The surface this antibody Fv covers on bacterial methionine synthase is formed by several helices and their neighboring loops, where acidic side chains and a lysine lie among hydrophobic patches.

Target sequence: MKPVGKVIIGTVKGDLHDIGKNLVAMMLQGNGFEVVDLGVDVAPEKFIDSVKETGATVIALSALLTTTMPGMKQTIDALQAAGVRDNVKVMIGGAPVTQKFSDEIGADGYAPDAASAVDLAKVLVGIAA

Starting Fv: VH: QVQLQESGPGLVKPSETLSLTCTVSGFSVSTYAVHWVRQAPGKGLEWLGVIAGKGLTAYNTPFTSRLTISVDTSKNQFSLKLSSVTAADTAVYYCARRGEMGFEHWGQGTLVTVSS VL: EIVLTQSPDFQSVTPKEKVTITCRASQDVEDSLHWYQQKPDQSPKLLIKHASTLESGIPSRFSGSGSGTDFTLTINSLEAEDAATYYCQQNLLYPVTFGQGTKLEIK

Backbone model:
Amino acid sequence: MKPVGKVIIGTVKGDLHDIGKNLVAMMLQGNGFEVVDLGVDVAPEKFIDSVKETGATVIALSALLTTTMPGMKQTIDALQAAGVRDNVKVMIGGAPVTQKFSDEIGADGYAPDAASAVDLAKVLVGIAA
Amino acid sequence: QVQLQESGPGLVKPSETLSLTCTVSGFSVSTYAVHWVRQAPGKGLEWLGVIAGKGLTAYNTPFTSRLTISVDTSKNQFSLKLSSVTAADTAVYYCARRGEMGFEHWGQGTLVTVSS
Amino acid sequence: EIVLTQSPDFQSVTPKEKVTITCRASQDVEDSLHWYQQKPDQSPKLLIKHASTLESGIPSRFSGSGSGTDFTLTINSLEAEDAATYYCQQNLLYPVTFGQGTKLEIK
């Protein structure tokens, strides 16, 4: 069976919440994605290393605290500095995350819940406009 | 309560552009994906495409050159434009939103007839 | 593209009887196969999601089974209100595809 796509998922550095992330991971897996789950408290360097090791084209970032949301931008900036930003699409989610914040940090998309994350991930890996 | 409602002109001349809107309530168009599906009279269901986020789209292959799906966040509406229509584009057009797995929410559909 | 082929295209059935509709996928769709009921002049209504999970509010006489490429929708004791066209749908891969439909009529 060939997967729909490969997604790296993790909760950003300083954040230990995993319930929403795990729900997204399960929904992606149930919809044919291969998921590389980095867990929680994930430093930007680990996302970069995982892109290089796995060849995944989508990164899903989670944060549930307003104080850890800047880690999403830090991760995107680190991908740029490492020269891999153009190889991946970055989607973000979590209770305090908004579409406005997604736009501000240059993420490729925002999903408010696990069901929305499936459609967004499919668009990001598949037929893009 | 999630609701979707399609609207459009009903009649479109061949070679012109079909334009539809999907007005939604109970959710924000900037956060949820919407799919478009059509059904020619007496025929089956045909998926046209999806829009996610603030304008990311995927289209079914036969429609990539003619179809534009868009979103207007200020009006809480999705739009569909299909250019260069022929009689084969006569159909009921639906907008739909997925739940966890299947499409749980559908609009009532709007019939578009392509005729001279 | 994943082609879904339903069988039969049409069936005329007596109330209280068991009805079986099949859907065959041209390639493995795991359990990302869903069933819809559509009555005349209405939009489709989700019946079964994820091959076998009954959608909330759907009568228990409906059930689904299968995985991979072969799926079945069963109506265990047909009611007059079940006269409709039934569609299977895969949404594992884009493009999302539907079966050609199975029309049920009551004798």

All structures and binding changes here come from computational prediction, not measurement. Binder residues carry H: or L: for the heavy or light chain, and unprefixed residues belong to the target. Numbering is sequential along each chain rather than by an antibody scheme. Each step is compared with the parent sequence, meaning the best design so far.

## Step 1: H:T57V

H:Thr57 in CDR-H2 only grazes Val123. Valine is predicted to be tolerated, with no clear gain, so the parent sequence stays. It grazes the same residue, while L:His50 picks up packing on Gly30. Exchanging a hydroxyl for a methyl probably matters little at so marginal a contact.

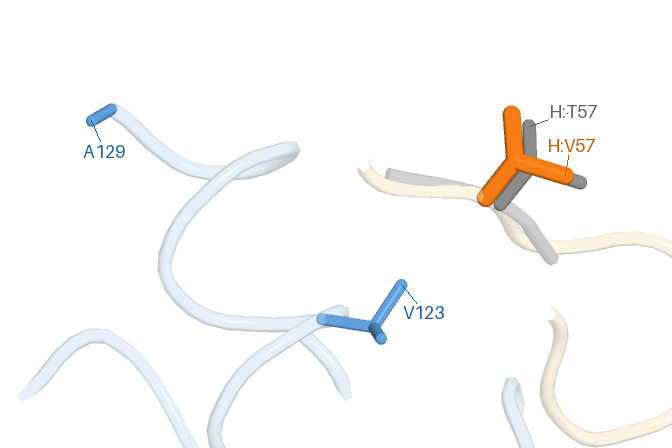
H:T57V beside Val123 and Ala129, with the old side chain gray, the new one orange and target residues blue. In every panel, a dashed line is a polar contact in that particular model; the text follows the consensus of the predictions, so the two can differ.

## Step 2: H:G53S and L:S32N

H:Gly53 in CDR-H2 lightly touches Gln99, and L:Ser32 in CDR-L1 brushes Gly30 and Asn31. Predicted binding is improved, and both substitutions carry forward. H:Ser53 hydrogen-bonds to the Tyr110 backbone, L:Asn32 hydrogen-bonds to Asn31, and H:Lys54 gains packing on Asp103 and Asp108. Turning loose contacts into hydrogen bonds plausibly helps, though neither substitution can be credited alone.

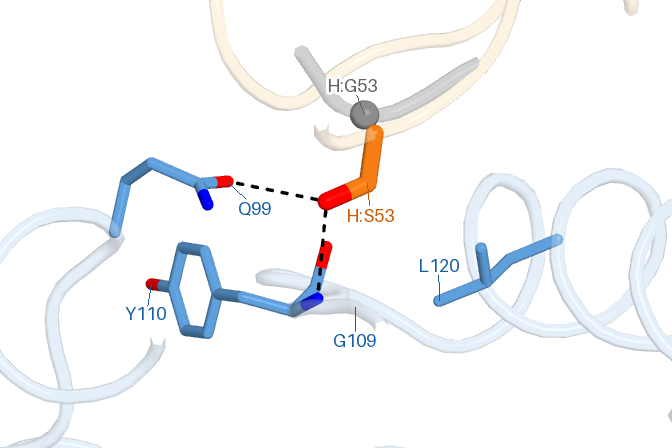
H:G53S with Gln99, Gly109, Tyr110 and Leu120.

## Step 3: H:K54V and H:R98F

H:Lys54 in CDR-H2 forms a salt bridge with Asp103, hydrogen-bonds to the Ala107 backbone and lies against Asp108. H:Arg98 in CDR-H3 pairs with Asp119, hydrogen-bonds to Asn31 and contacts Ala115 and Val118, close to the like-charged Lys122. The combination is predicted to be severely damaging and is dropped. The Fv can no longer be placed reliably, probably because hydrophobic side chains cannot replace the charged partners of those aspartates.

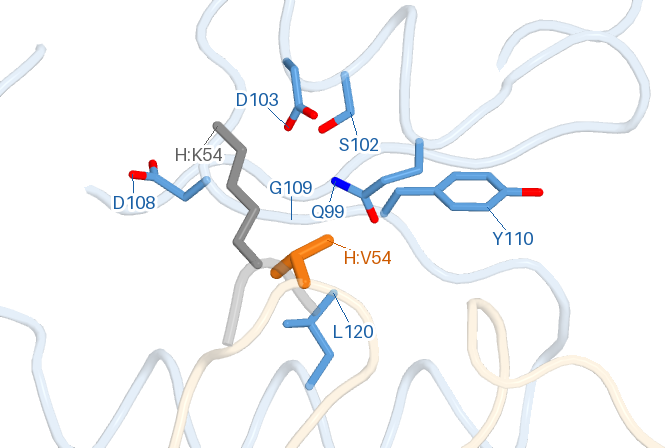
H:K54V overlaid on the parent's pose, near Asp103, Asp108 and Gly109.

## Step 4: H:R97Y and H:R98S

In CDR-H3, H:Arg97 just reaches Asp113, while H:Arg98 holds the Asp119 salt bridge. This variant comes out far behind in the prediction, and the parent sequence stands. No dependable binding geometry emerges. Loss of H:Arg98 is a suspect shared with the previous step, but each time another substitution accompanies it.

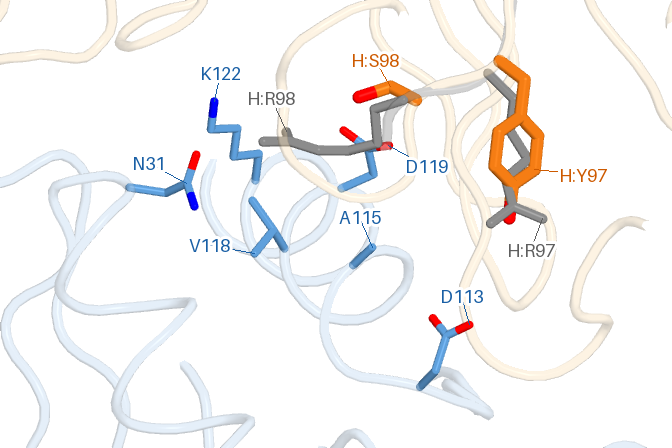
H:R97Y and H:R98S overlaid on the parent's pose, near Asn31, Asp113, Asp119 and Lys122.

## Step 5: H:E100F

H:Glu100 in CDR-H3 rests against Met27. Phenylalanine is expected to hurt badly and is not kept. The modelled complex is too uncertain to show new contacts or explain the loss. Aromatic rings often suit methionine, but this loop may need glutamate's flexibility or charge.

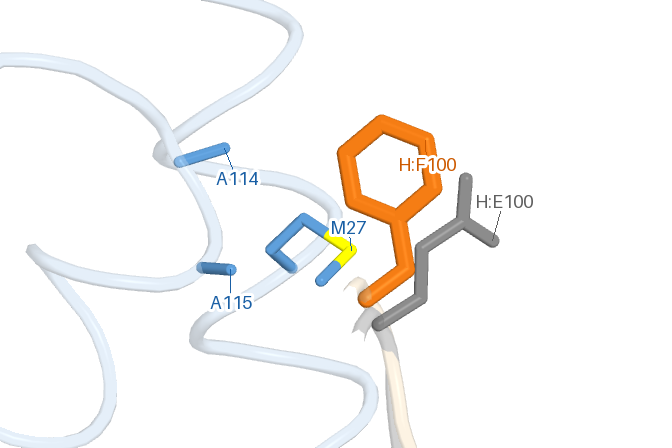
H:E100F with Met27, Ala114 and Ala115.

## Step 6: H:S53I and H:R97K

H:Ser53 hydrogen-bonds to the Tyr110 backbone, and H:Arg97 has only a glancing contact with Asp113. The pair is computed to be strongly unfavorable and is discarded. The binder's placement becomes uncertain. Isoleucine removes the hydroxyl and adds branched bulk near the target backbone, a plausible cause, although the lysine substitution may also contribute.

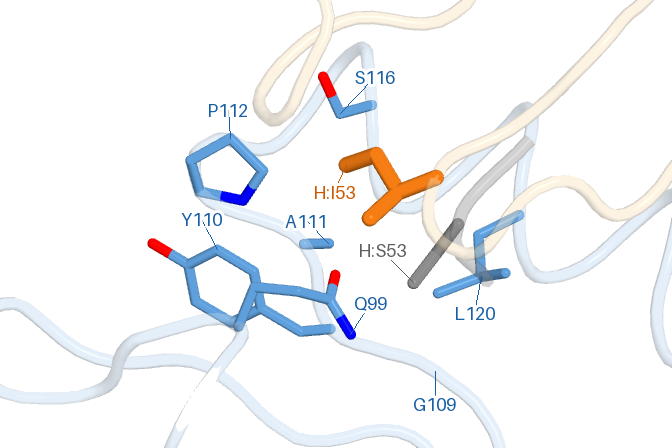
H:S53I among Gln99, Gly109, Tyr110 and Leu120.

## Step 7: L:L92F

L:Leu92 in CDR-L3 sits against Val4 and makes a backbone hydrogen bond to Lys122. Predicted binding is sharply reduced, so leucine stays. There is no trustworthy arrangement to inspect. A larger, rigid ring might fit poorly beside Val4 and displace the backbone that engages Lys122.

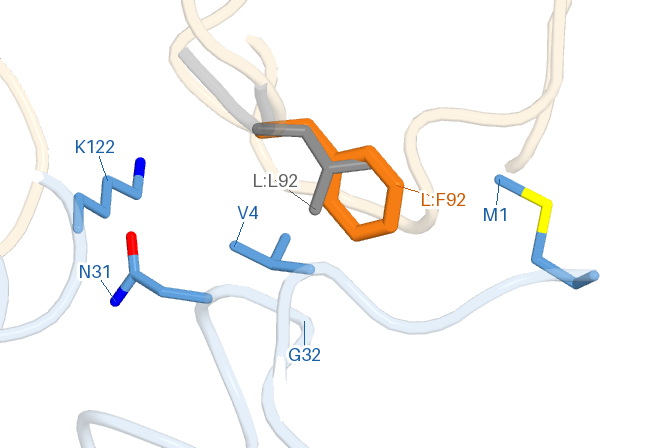
L:L92F with Met1, Val4, Asn31 and Lys122.

## Step 8: H:L56N

H:Leu56 in CDR-H2 makes hydrophobic contact with Leu124 and Ile127. Predicted binding is essentially unchanged, and the parent sequence is retained. Asparagine hydrogen-bonds to the Asp108 backbone and contacts Val123 and Ile127, while H:Lys54 loses its packing and salt bridge with Asp103. The gain and loss may roughly cancel.

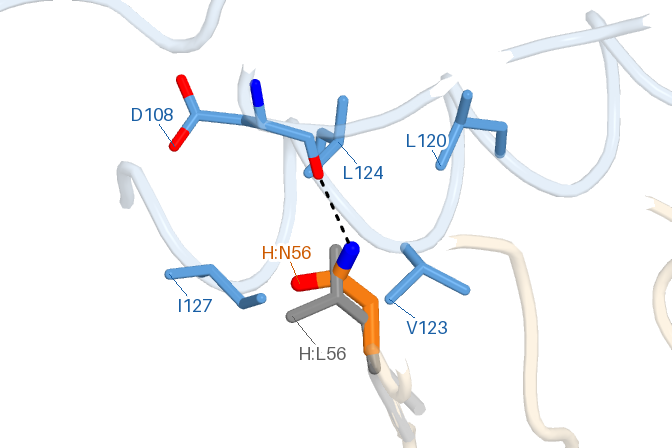
H:L56N with Asp108, Val123, Leu124 and Ile127.

## Step 9: H:T31S

H:Thr31 in CDR-H1 lies against Tyr110 and Pro112. Serine is predicted to be advantageous and joins the parent sequence. It keeps those contacts, while H:Lys54 trades packing on Asp103 for Gly109 and retains its salt bridge. Removing a methyl may let the loops settle better, but the contacts do not clearly explain the gain.

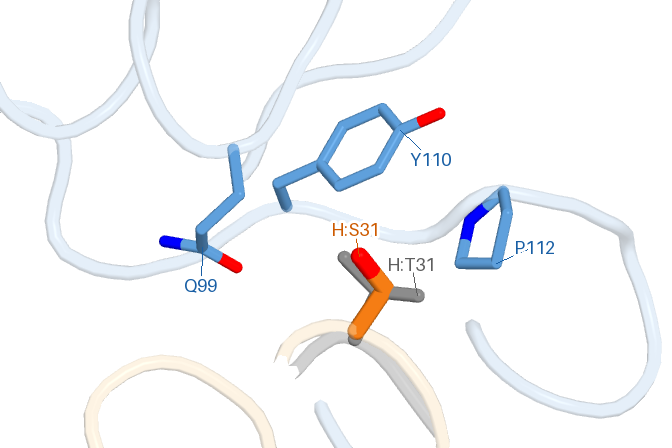
H:T31S with Gln99, Tyr110 and Pro112.

## Step 10: L:D31A and L:N32D

In CDR-L1, L:Asp31 skims Gly30, and L:Asn32 only brushes Gly30 and Asn31 in the current parent's model. Together the substitutions are expected to hurt greatly, and neither is kept. L:Ala31 has no consistent target contact, L:Asp32 grazes Asn31, and L:Tyr94 loses its hydrogen bond to Asp119. Moving the negative charge along the loop may disturb the interface indirectly, since the local contacts explain little.

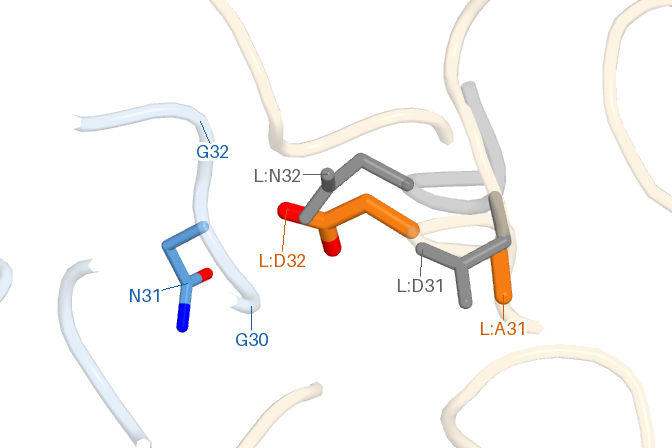
L:D31A and L:N32D with Gly30, Asn31 and Gly32.

## Step 11: L:Y94W

L:Tyr94 in CDR-L3 hydrogen-bonds to Asp119 and leans on Lys122 and Val123. Tryptophan comes out behind in the prediction, so tyrosine remains. The indole packs against the same residues without the hydrogen bond. H:Leu56 gains contact with Val123, while L:Leu92 loses Val4. Extra aromatic surface apparently cannot make up for a well-placed hydroxyl.

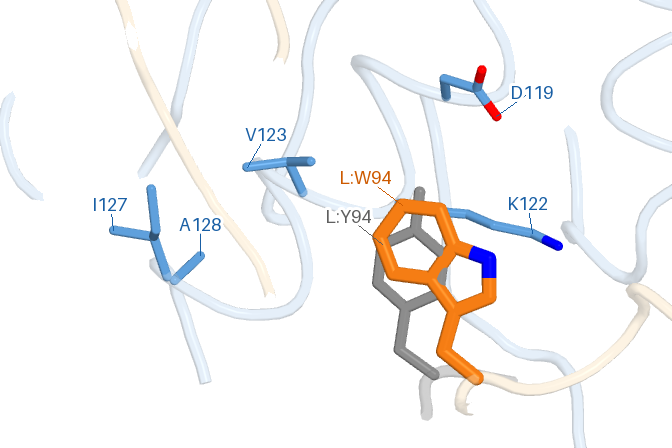
L:Y94W with Asp119, Lys122 and Val123.

## Step 12: H:K54L

H:Lys54 pairs with Asp103, hydrogen-bonds to the Ala107 backbone and runs along Asp108 and Gly109. Leucine is computed to be highly unfavorable and is not adopted. It preserves the packing but loses the polar bonds, and H:Ser53 loses its Gln99 hydrogen bond and its packing on Gly109 and Leu120. This isolated substitution suggests that lysine's charged tip both grips the target and positions the loop.

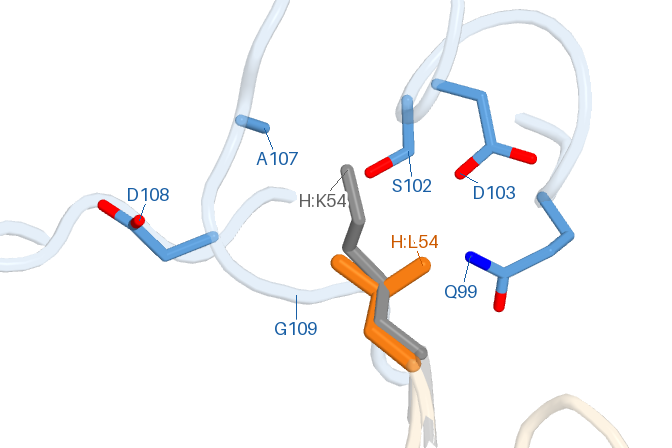
H:K54L with Asp103, Ala107, Asp108 and Gly109.

## Step 13: H:A33K and H:K54T

H:Ala33 in CDR-H1 sits against Asp119, while H:Lys54 engages Asp103 and the Ala107 to Gly109 stretch. Predicted binding is greatly reduced, leaving the parent sequence in place. The prediction settles on no convincing complex. Threonine lacks the reach and charge for the salt bridge, and H:Lys33 may crowd the existing partners of Asp119 despite its complementary charge. Their effects cannot be separated.

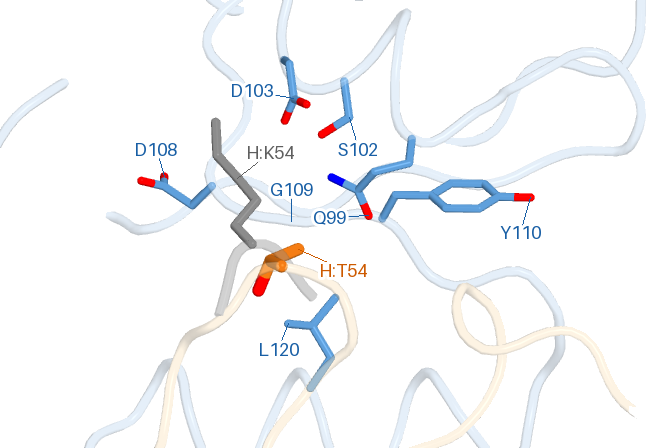
H:K54T overlaid on the parent's pose, near Asp103, Asp108 and Gly109.

## Step 14: H:Y32H and H:M101G

H:Tyr32 in CDR-H1 contacts Pro112 and Asp113, and H:Met101 in CDR-H3 lightly touches Gly30 and Asn31. The pair comes out ahead in the prediction and is carried forward. Histidine keeps only the Pro112 contact, and glycine just reaches Asn31. Reduced bulk or a more flexible CDR-H3 may ease the fit, but no new contact explains the gain, and neither substitution is tested alone.

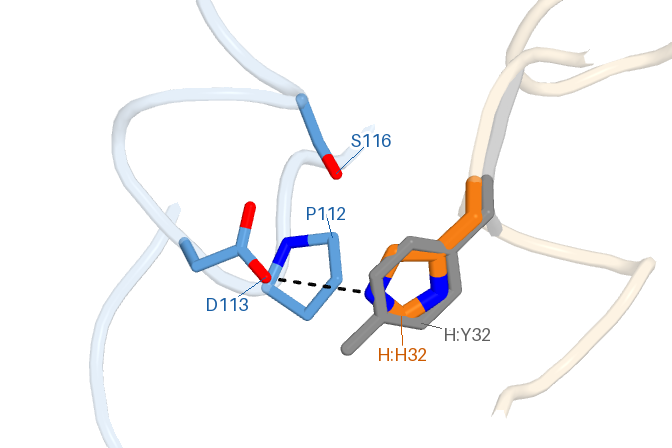
H:Y32H with Pro112, Asp113 and Ser116.

## The best design

The top-ranked variant carries H:T31S, H:Y32H, H:G53S, H:M101G and L:S32N. Its predicted binding is greatly improved over the start, and its interface is modelled with confidence.

Final Fv: VH: QVQLQESGPGLVKPSETLSLTCTVSGFSVSSHAVHWVRQAPGKGLEWLGVIASKGLTAYNTPFTSRLTISVDTSKNQFSLKLSSVTAADTAVYYCARRGEGGFEHWGQGTLVTVSS VL: EIVLTQSPDFQSVTPKEKVTITCRASQDVEDNLHWYQQKPDQSPKLLIKHASTLESGIPSRFSGSGSGTDFTLTINSLEAEDAATYYCQQNLLYPVTFGQGTKLEIK

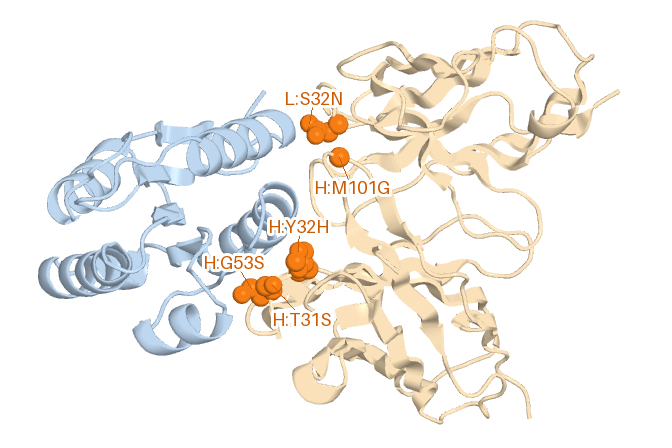
The whole final complex, with the target pale blue, the binder pale orange and side chains that differ from the start as orange spheres.

## What this target wants

The predictions favor well-placed polar partners for the target's aspartates. The clearest cases are the long, positive H:Lys54 at Asp103 and the hydroxyl of L:Tyr94 at Asp119. H:Arg98 and H:His35 also engage Asp119, although the arginine is changed only in combinations and the histidine is never varied.

Around these, the favored designs use compact side chains: H:Ser31 and H:Ser53 by Tyr110, H:His32 by Pro112, H:Ala33 by Asp119 and H:Gly101 by Asn31. They retain H:Glu100 against Met27, L:Leu92 against Val4, and the CDR-L3 backbone hydrogen bonds to Lys122. H:Leu56 and H:Thr57 appear more forgiving.

The predictions argue against removing the positive charges that face the aspartates, introducing larger aromatics at H:Glu100, L:Leu92 or L:Tyr94, and shifting the CDR-L1 negative charge from L:Asp31 to the place of L:Asn32.